How does a binder grip a surface where charged side chains sit right beside aromatic rings and exposed backbone? Covering the nonpolar parts is favorable, but every polar group taken out of water needs a new partner. A nanobody faces this problem on our target, a head-tail adaptor protein from Eubacteriales.

Target sequence: MLGNPELERALLEQTYDGVMTVTGASKQEVGGETVVTPDAVLHENIPCALSFSGTPDSKTDANSGQISYQATIYCAPDLTVPAGCRIAVQQYGATYRLKYSGESAVYPTHQQLSAVREERV

Starting nanobody: EVQLLESGGGLVQPGGSLRLSCAASGFTFSNADMSWVRQAPGKGPEWVSGIDDIAVLAWYADSVKGRFTISRDNSKNTLYLQMNSLRAEDTAVYYCARINSWIIDDLNSIDYRGQGTLVTVSS

In silico complex, binder last:
Amino acid sequence: MLGNPELERALLEQTYDGVMTVTGASKQEVGGETVVTPDAVLHENIPCALSFSGTPDSKTDANSGQISYQATIYCAPDLTVPAGCRIAVQQYGATYRLKYSGESAVYPTHQQLSAVREERV
Amino acid sequence: EVQLLESGGGLVQPGGSLRLSCAASGFTFSNADMSWVRQAPGKGPEWVSGIDDIAVLAWYADSVKGRFTISRDNSKNTLYLQMNSLRAEDTAVYYCARINSWIIDDLNSIDYRGQGTLVTVSS
Repeated sequence: MLGNPELERALLEQTYDGVMTVTGASKQEVGGETVVTPDAVLHENIPCALSFSGTPDSKTDANSGQISYQATIYCAPDLTVPAGCRIAVQQYGATYRLKYSGESAVYPTHQQLSAVREERV
Repeated sequence: EVQLLESGGGLVQPGGSLRLSCAASGFTFSNADMSWVRQAPGKGPEWVSGIDDIAVLAWYADSVKGRFTISRDNSKNTLYLQMNSLRAEDTAVYYCARINSWIIDDLNSIDYRGQGTLVTVSS
């Protein structure tokens, strides 16, 4: 197992029981001009594992009507996920809607995306 | 204050179609993920379909996939459900519902629902 990251990645990816879809702005060059498509599907059917933080984000500001819950999404290390994207994860019979914070930890076998869910009041 | 008003229900033969509408007020509709929930006579409520706030993603219960289409028009604060190839088991009161949780397809994620509109599928 030491020195074989492709095998280690494959074994880890067998534990991914979730599937995610990433949406956000897409930029393309067409005829030398940048074209931005807002709200595009950037990635679809991506294997992942969604793990929730044990401590939900607390309300510390009386003027905020939002409660944020934190989650970590484990996925392929070479996937590019732009900051501020929305992520939908289907895992264990439920569909979760999350916002990607833009913070990730990248390792040879995977990456860990920091994501939040915000309650609307 | 939050109001969800469903319409478009009625009596239809098996194989027929109906389009349900839901007029929303009292909140910023374009910021809310929305869903349809139904309750058949003598049964518990069942999640049918969901749509994100910007109408890019939609989700369906296995029992309605391929037959029902959820949509929304944020300029009109209106949610829709196009129901095709209707079956007797689709007979239910259909409720428009607002989702206030990160789980889309869970009835516990609903914080408001309307009065419902009755759909009867009978020969």

Every structure here, and every verdict on binding, is computed rather than measured. Numbering is sequential along each chain and follows no antibody scheme. Each mutant is built on and compared with the reference, the best design so far.

## D33E and V56W

Does the D33E, V56W mutant match, exceed or fall short of the starting design? Its predicted binding falls far short. In the reference, D33 of CDR1 forms a salt bridge with target R97, and V56 of CDR2 rests against target D39. The mutant has no reliable pose, so a misplaced charge and an oversized ring are only possible explanations.

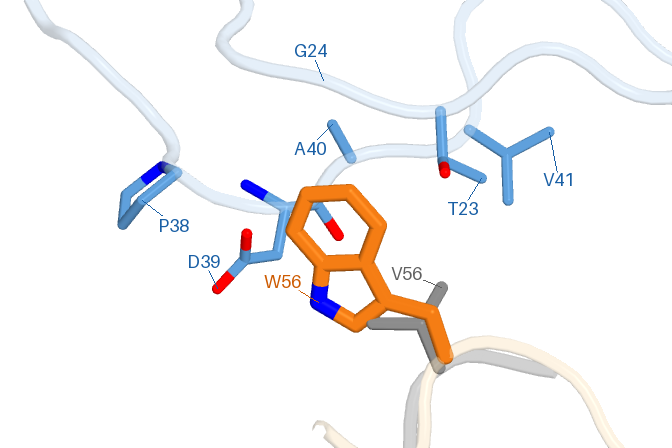
V56W laid onto the earlier pose near target T23, D39 and A40, with the old side chain gray, the new one orange and target residues blue. Throughout, dashed lines are the polar contacts of just the one model drawn; the description keeps to bonds found in a majority of the models.

## I54S and W102Y

Is binding preserved, improved or reduced by I54S with W102Y? Greatly improved, the prediction says. Serine 54 touches target D39, as isoleucine does. In CDR3, tyrosine 102 keeps the backbone hydrogen bond to target R97 and the packing against F52, Y96 and R117, while giving up Y69, A71 and L98. Smaller, more polar side chains may suit these charged surroundings, though neither swap can claim the credit alone. This becomes the reference.

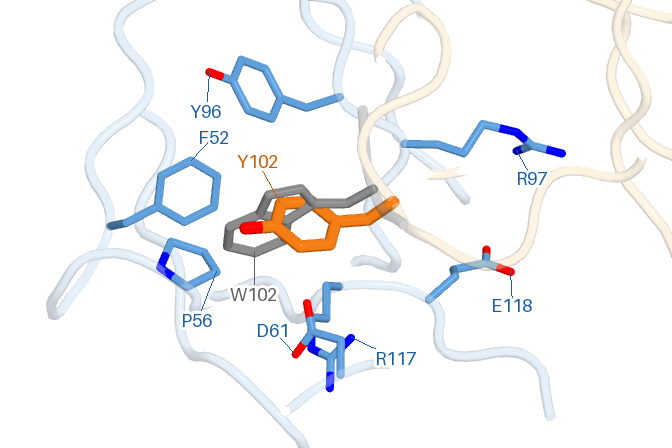
W102Y among target F52, Y96, R97 and R117.

## V56S and Y102W

With V56S and Y102W, would the binder hold on more firmly? No, it is predicted to hold far less firmly. Serine 56 trades packing against target D39 for a hydrogen bond to its backbone, and tryptophan regains target Y69 and L98. Touching more of the target, then, need not make a better design.

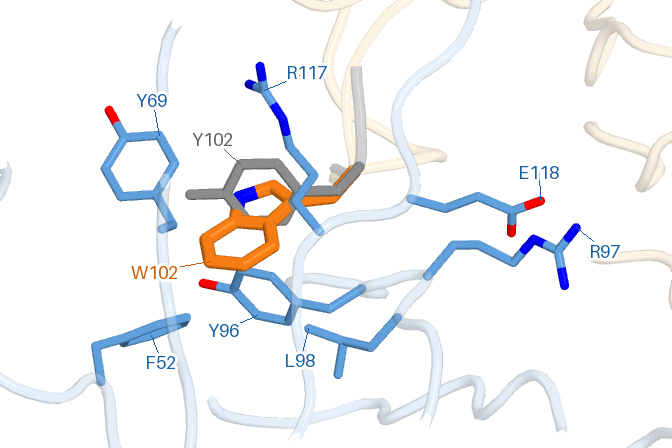
Y102W among target F52, Y69, Y96, L98 and R117.

## V56T and W59V

How do V56T and W59V change affinity? They are expected to lower it sharply, and no pose is dependable. In the reference, binder W59 lies across target T95 and R97, a span valine probably cannot cover. Threonine also puts a hydroxyl where binder V56 offers a methyl near target D39.

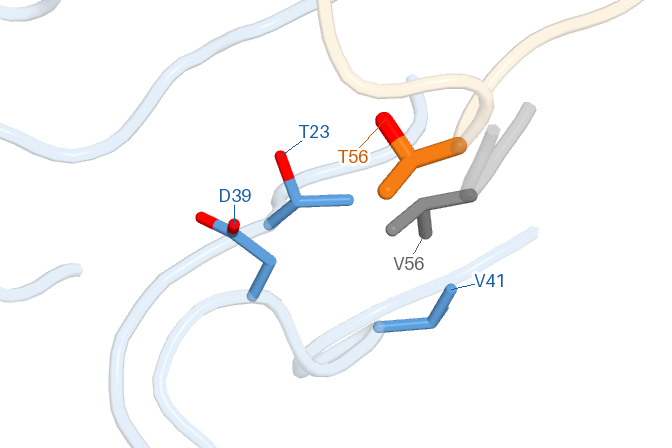
V56T beside target T23, D39 and V41.

## N31L and S54V

Does the N31L, S54V mutant gain or lose affinity? It loses a great deal of predicted affinity. In the reference, N31 grazes target R120 and S54 meets target D39. Greasy side chains may be poor company for these charges, but without a trustworthy pose that remains a guess.

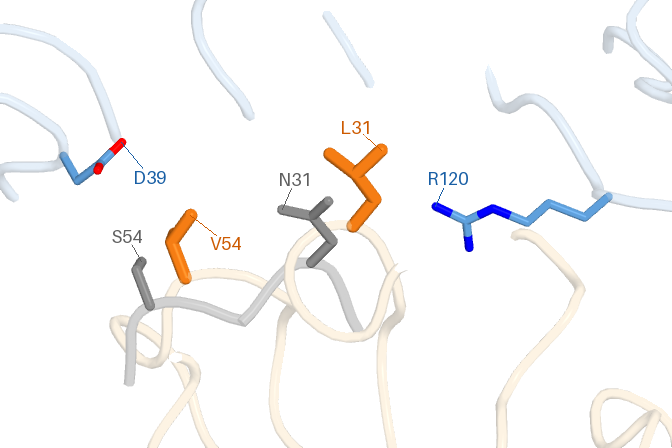
S54V and N31L with target D39 and R120.

## V56S and A58T

Does the V56S, A58T mutant retain less affinity than the reference? Yes, far less, as modelled. Serine 56 again replaces packing with a hydrogen bond to the backbone of target D39, while binder position 58 makes no lasting contact either way. Both serine 56 mutants fare badly, hinting that nonpolar packing matters here, although neither isolates the swap.

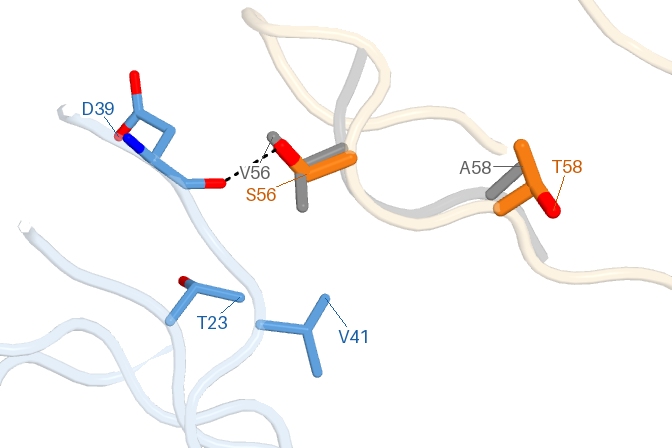
V56S and A58T with target T23, D39 and V41.

## D33H and Y102K

Do D33H and Y102K match, exceed or fall short of the reference? Computed binding falls far short, with no credible pose. Histidine removes an acid that pairs with target R97, and lysine replaces the ring against target R117 with a positive charge. Both plausibly suit an arginine-rich surface poorly.

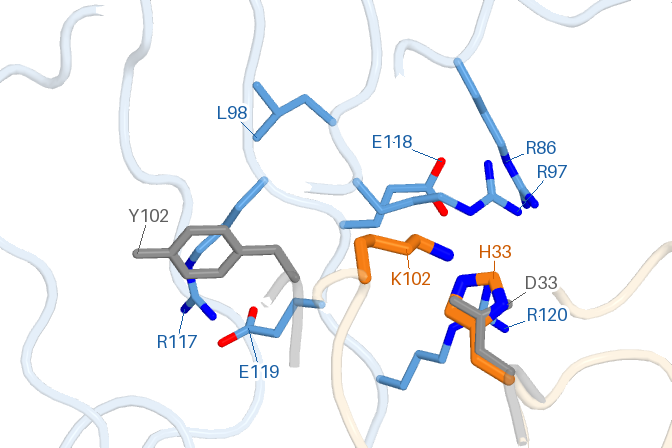
Y102K and D33H laid onto the earlier pose near target R86, R97 and R117.

## S54R and Y102K

Is binding preserved, improved or reduced after S54R and Y102K? Heavily reduced, by prediction. You might expect arginine 54 to pair with target D39, which serine touches, but no convincing pose emerges. Losing the ring's contacts with target F52, Y96 and R117 is a suspect shared with the previous mutant.

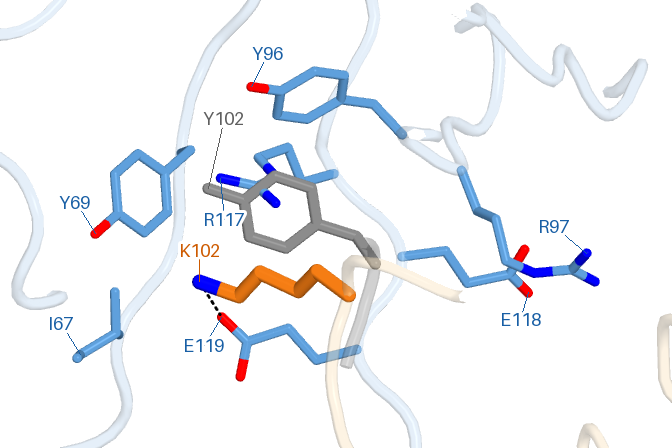
Y102K near target Y69, Y96, R97 and R117.

## V56I and I104F

Would V56I with I104F give a firmer grip? No, the modelled grip is much weaker, and the pose is uncertain. In the reference, V56 meets target D39, while I104 pairs its backbone with target T95 and nestles against T95 and R97. Both swaps add bulk, so either could crowd the interface.

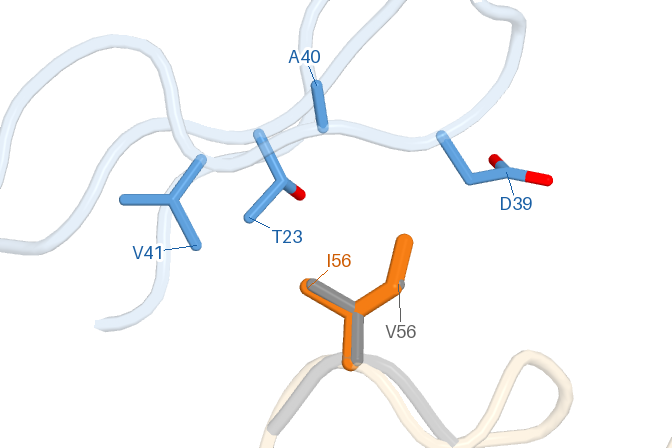
V56I laid onto the earlier pose beside target T23, D39 and A40.

## W59Y and Y102W

What do W59Y and Y102W do to affinity? They lower the predicted affinity steeply and leave no settled pose. Tyrosine 59 may cover target T95 and R97 less well than tryptophan, while position 102 returns to the larger ring beside target Y96 and R117. Aromatic side chains appear not to be interchangeable here.

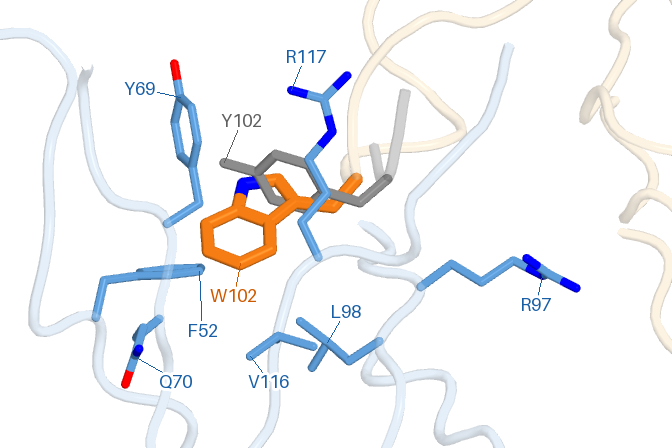
Y102W near target F52, Y69, L98 and R117.

## D53L and I104M

Does the D53L, I104M mutant gain or lose affinity? It loses predicted affinity. Methionine 104 keeps isoleucine's contacts with target T95 and R97. Leucine 53, however, only brushes target R86 and R97, where aspartate forms salt bridges, and binder D52 loses its own bridge to R97. The missing charge pairs seem the likelier cause.

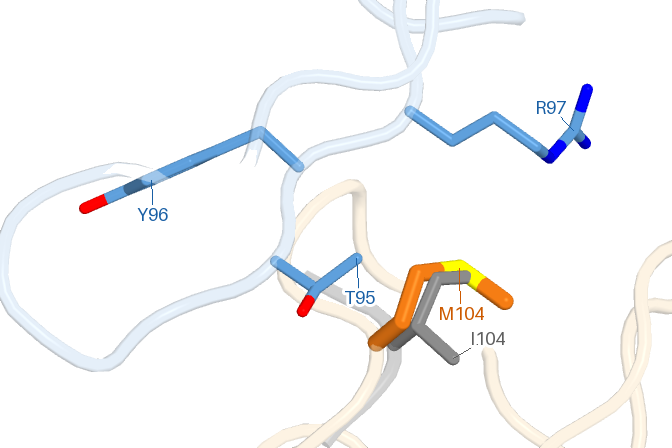
I104M against target T95, Y96 and R97.

## N100G and D105G

Does the N100G, D105G mutant keep less affinity than the reference? Yes, much less is predicted, and it cannot be placed reliably. In the reference, N100 skims target R120, while D105 touches target A94 and hydrogen bonds to T95. Glycines remove both side chains and may also loosen CDR3.

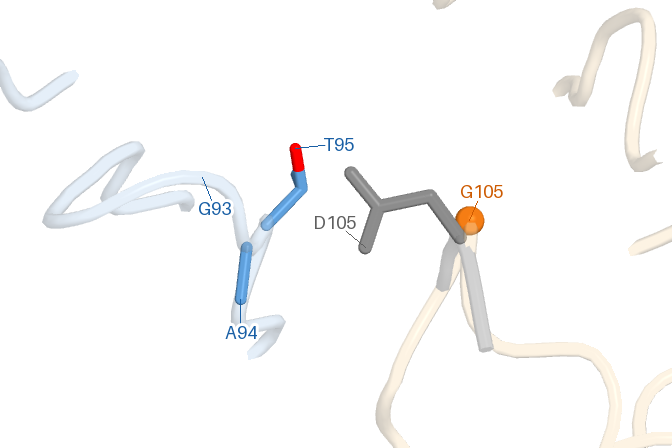
D105G laid onto the earlier pose by target G93, A94 and T95.

## N31D and V56I

Do N31D and V56I match, exceed or fall short of the reference? They roughly match its predicted binding, and the reference stays. Binder position 31 still grazes target R120, and isoleucine rests on target D39 as valine does. This tolerance points toward I104F as the trouble in the earlier V56I mutant, without proving it.

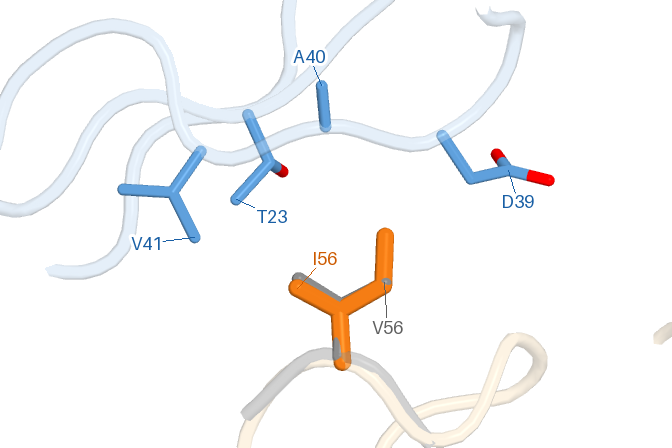
V56I beside target T23, D39, A40 and V41.

## A32W and D105N

Is binding preserved, improved or reduced by A32W with D105N? Improved, as computed. Tryptophan 32 lies against target R120, where alanine makes no steady contact, and a broad ring is a natural partner for arginine's flat tip. Asparagine 105 keeps target A94 and the bond to the T95 backbone, gives up the other T95 contacts, and adds a hydrogen bond to the G93 backbone, plausibly because an amide can donate one. Either swap may help, and both enter the reference.

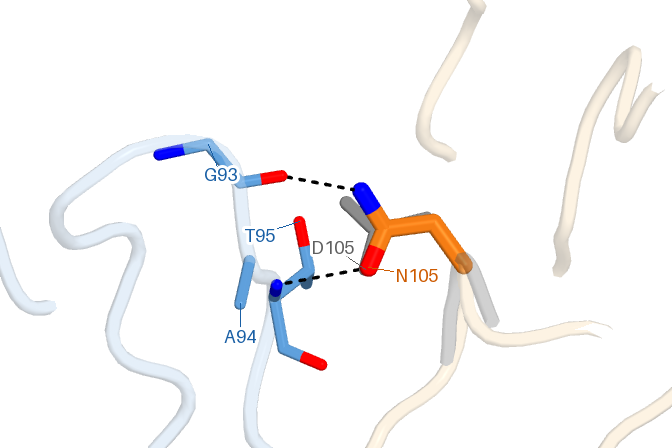
D105N by target G93, A94 and T95.

## N31D and D52S

Would N31D and D52S make the binder hold more firmly? Yes, more firmly, by prediction, and both swaps are kept. Binder position 31 keeps its backbone hydrogen bond to target R120. Serine 52 surrenders a salt bridge with target R97 but removes a negative charge close to target D39. Meanwhile binder D33 settles against target R97, and binder V56 against target T23. Relief of repulsion may outweigh the lost bridge, though N31D could contribute too.

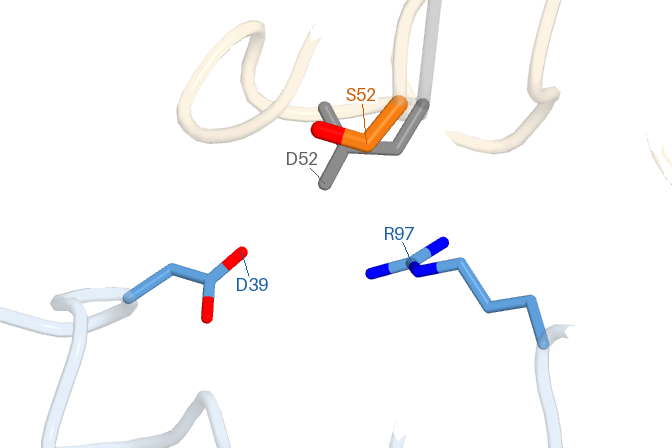
D52S with target D39 and R97.

## What this target wants

That last mutant ranks best overall, far above the start in predicted binding. It carries N31D, A32W, D52S, I54S, W102Y and D105N.

Final nanobody: EVQLLESGGGLVQPGGSLRLSCAASGFTFSDWDMSWVRQAPGKGPEWVSGISDSAVLAWYADSVKGRFTISRDNSKNTLYLQMNSLRAEDTAVYYCARINSYIINDLNSIDYRGQGTLVTVSS

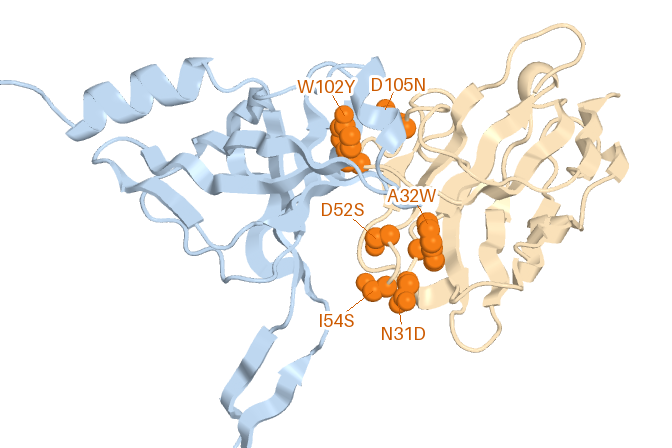
The final complex, with the target pale blue, the binder pale orange and side chains that differ from the start as orange spheres.

So what do the predictions favor? They favor a CDR3 that pairs with the target's strand, with the backbones of binder Y102 and I104 bonded to target R97 and T95, binder I103 against target Y96, and an amide at 105 reaching the backbone of target G93 and T95. They favor acids and rings around the target's arginines: binder D33, D53 and W59 at R97, Y102 at R117, and W32 at R120, whose backbone binder N100 also holds. Near target D39, they favor small polar residues at binder positions 52 and 54, and valine or isoleucine at 56.

Because the swaps come in pairs, the warnings are inferences. The predictions discourage removing the binder's acids at 33 and 53, shrinking W59, placing lysine or tryptophan at 102, making 56 polar or very large, and putting phenylalanine at 104 or glycines at 100 and 105.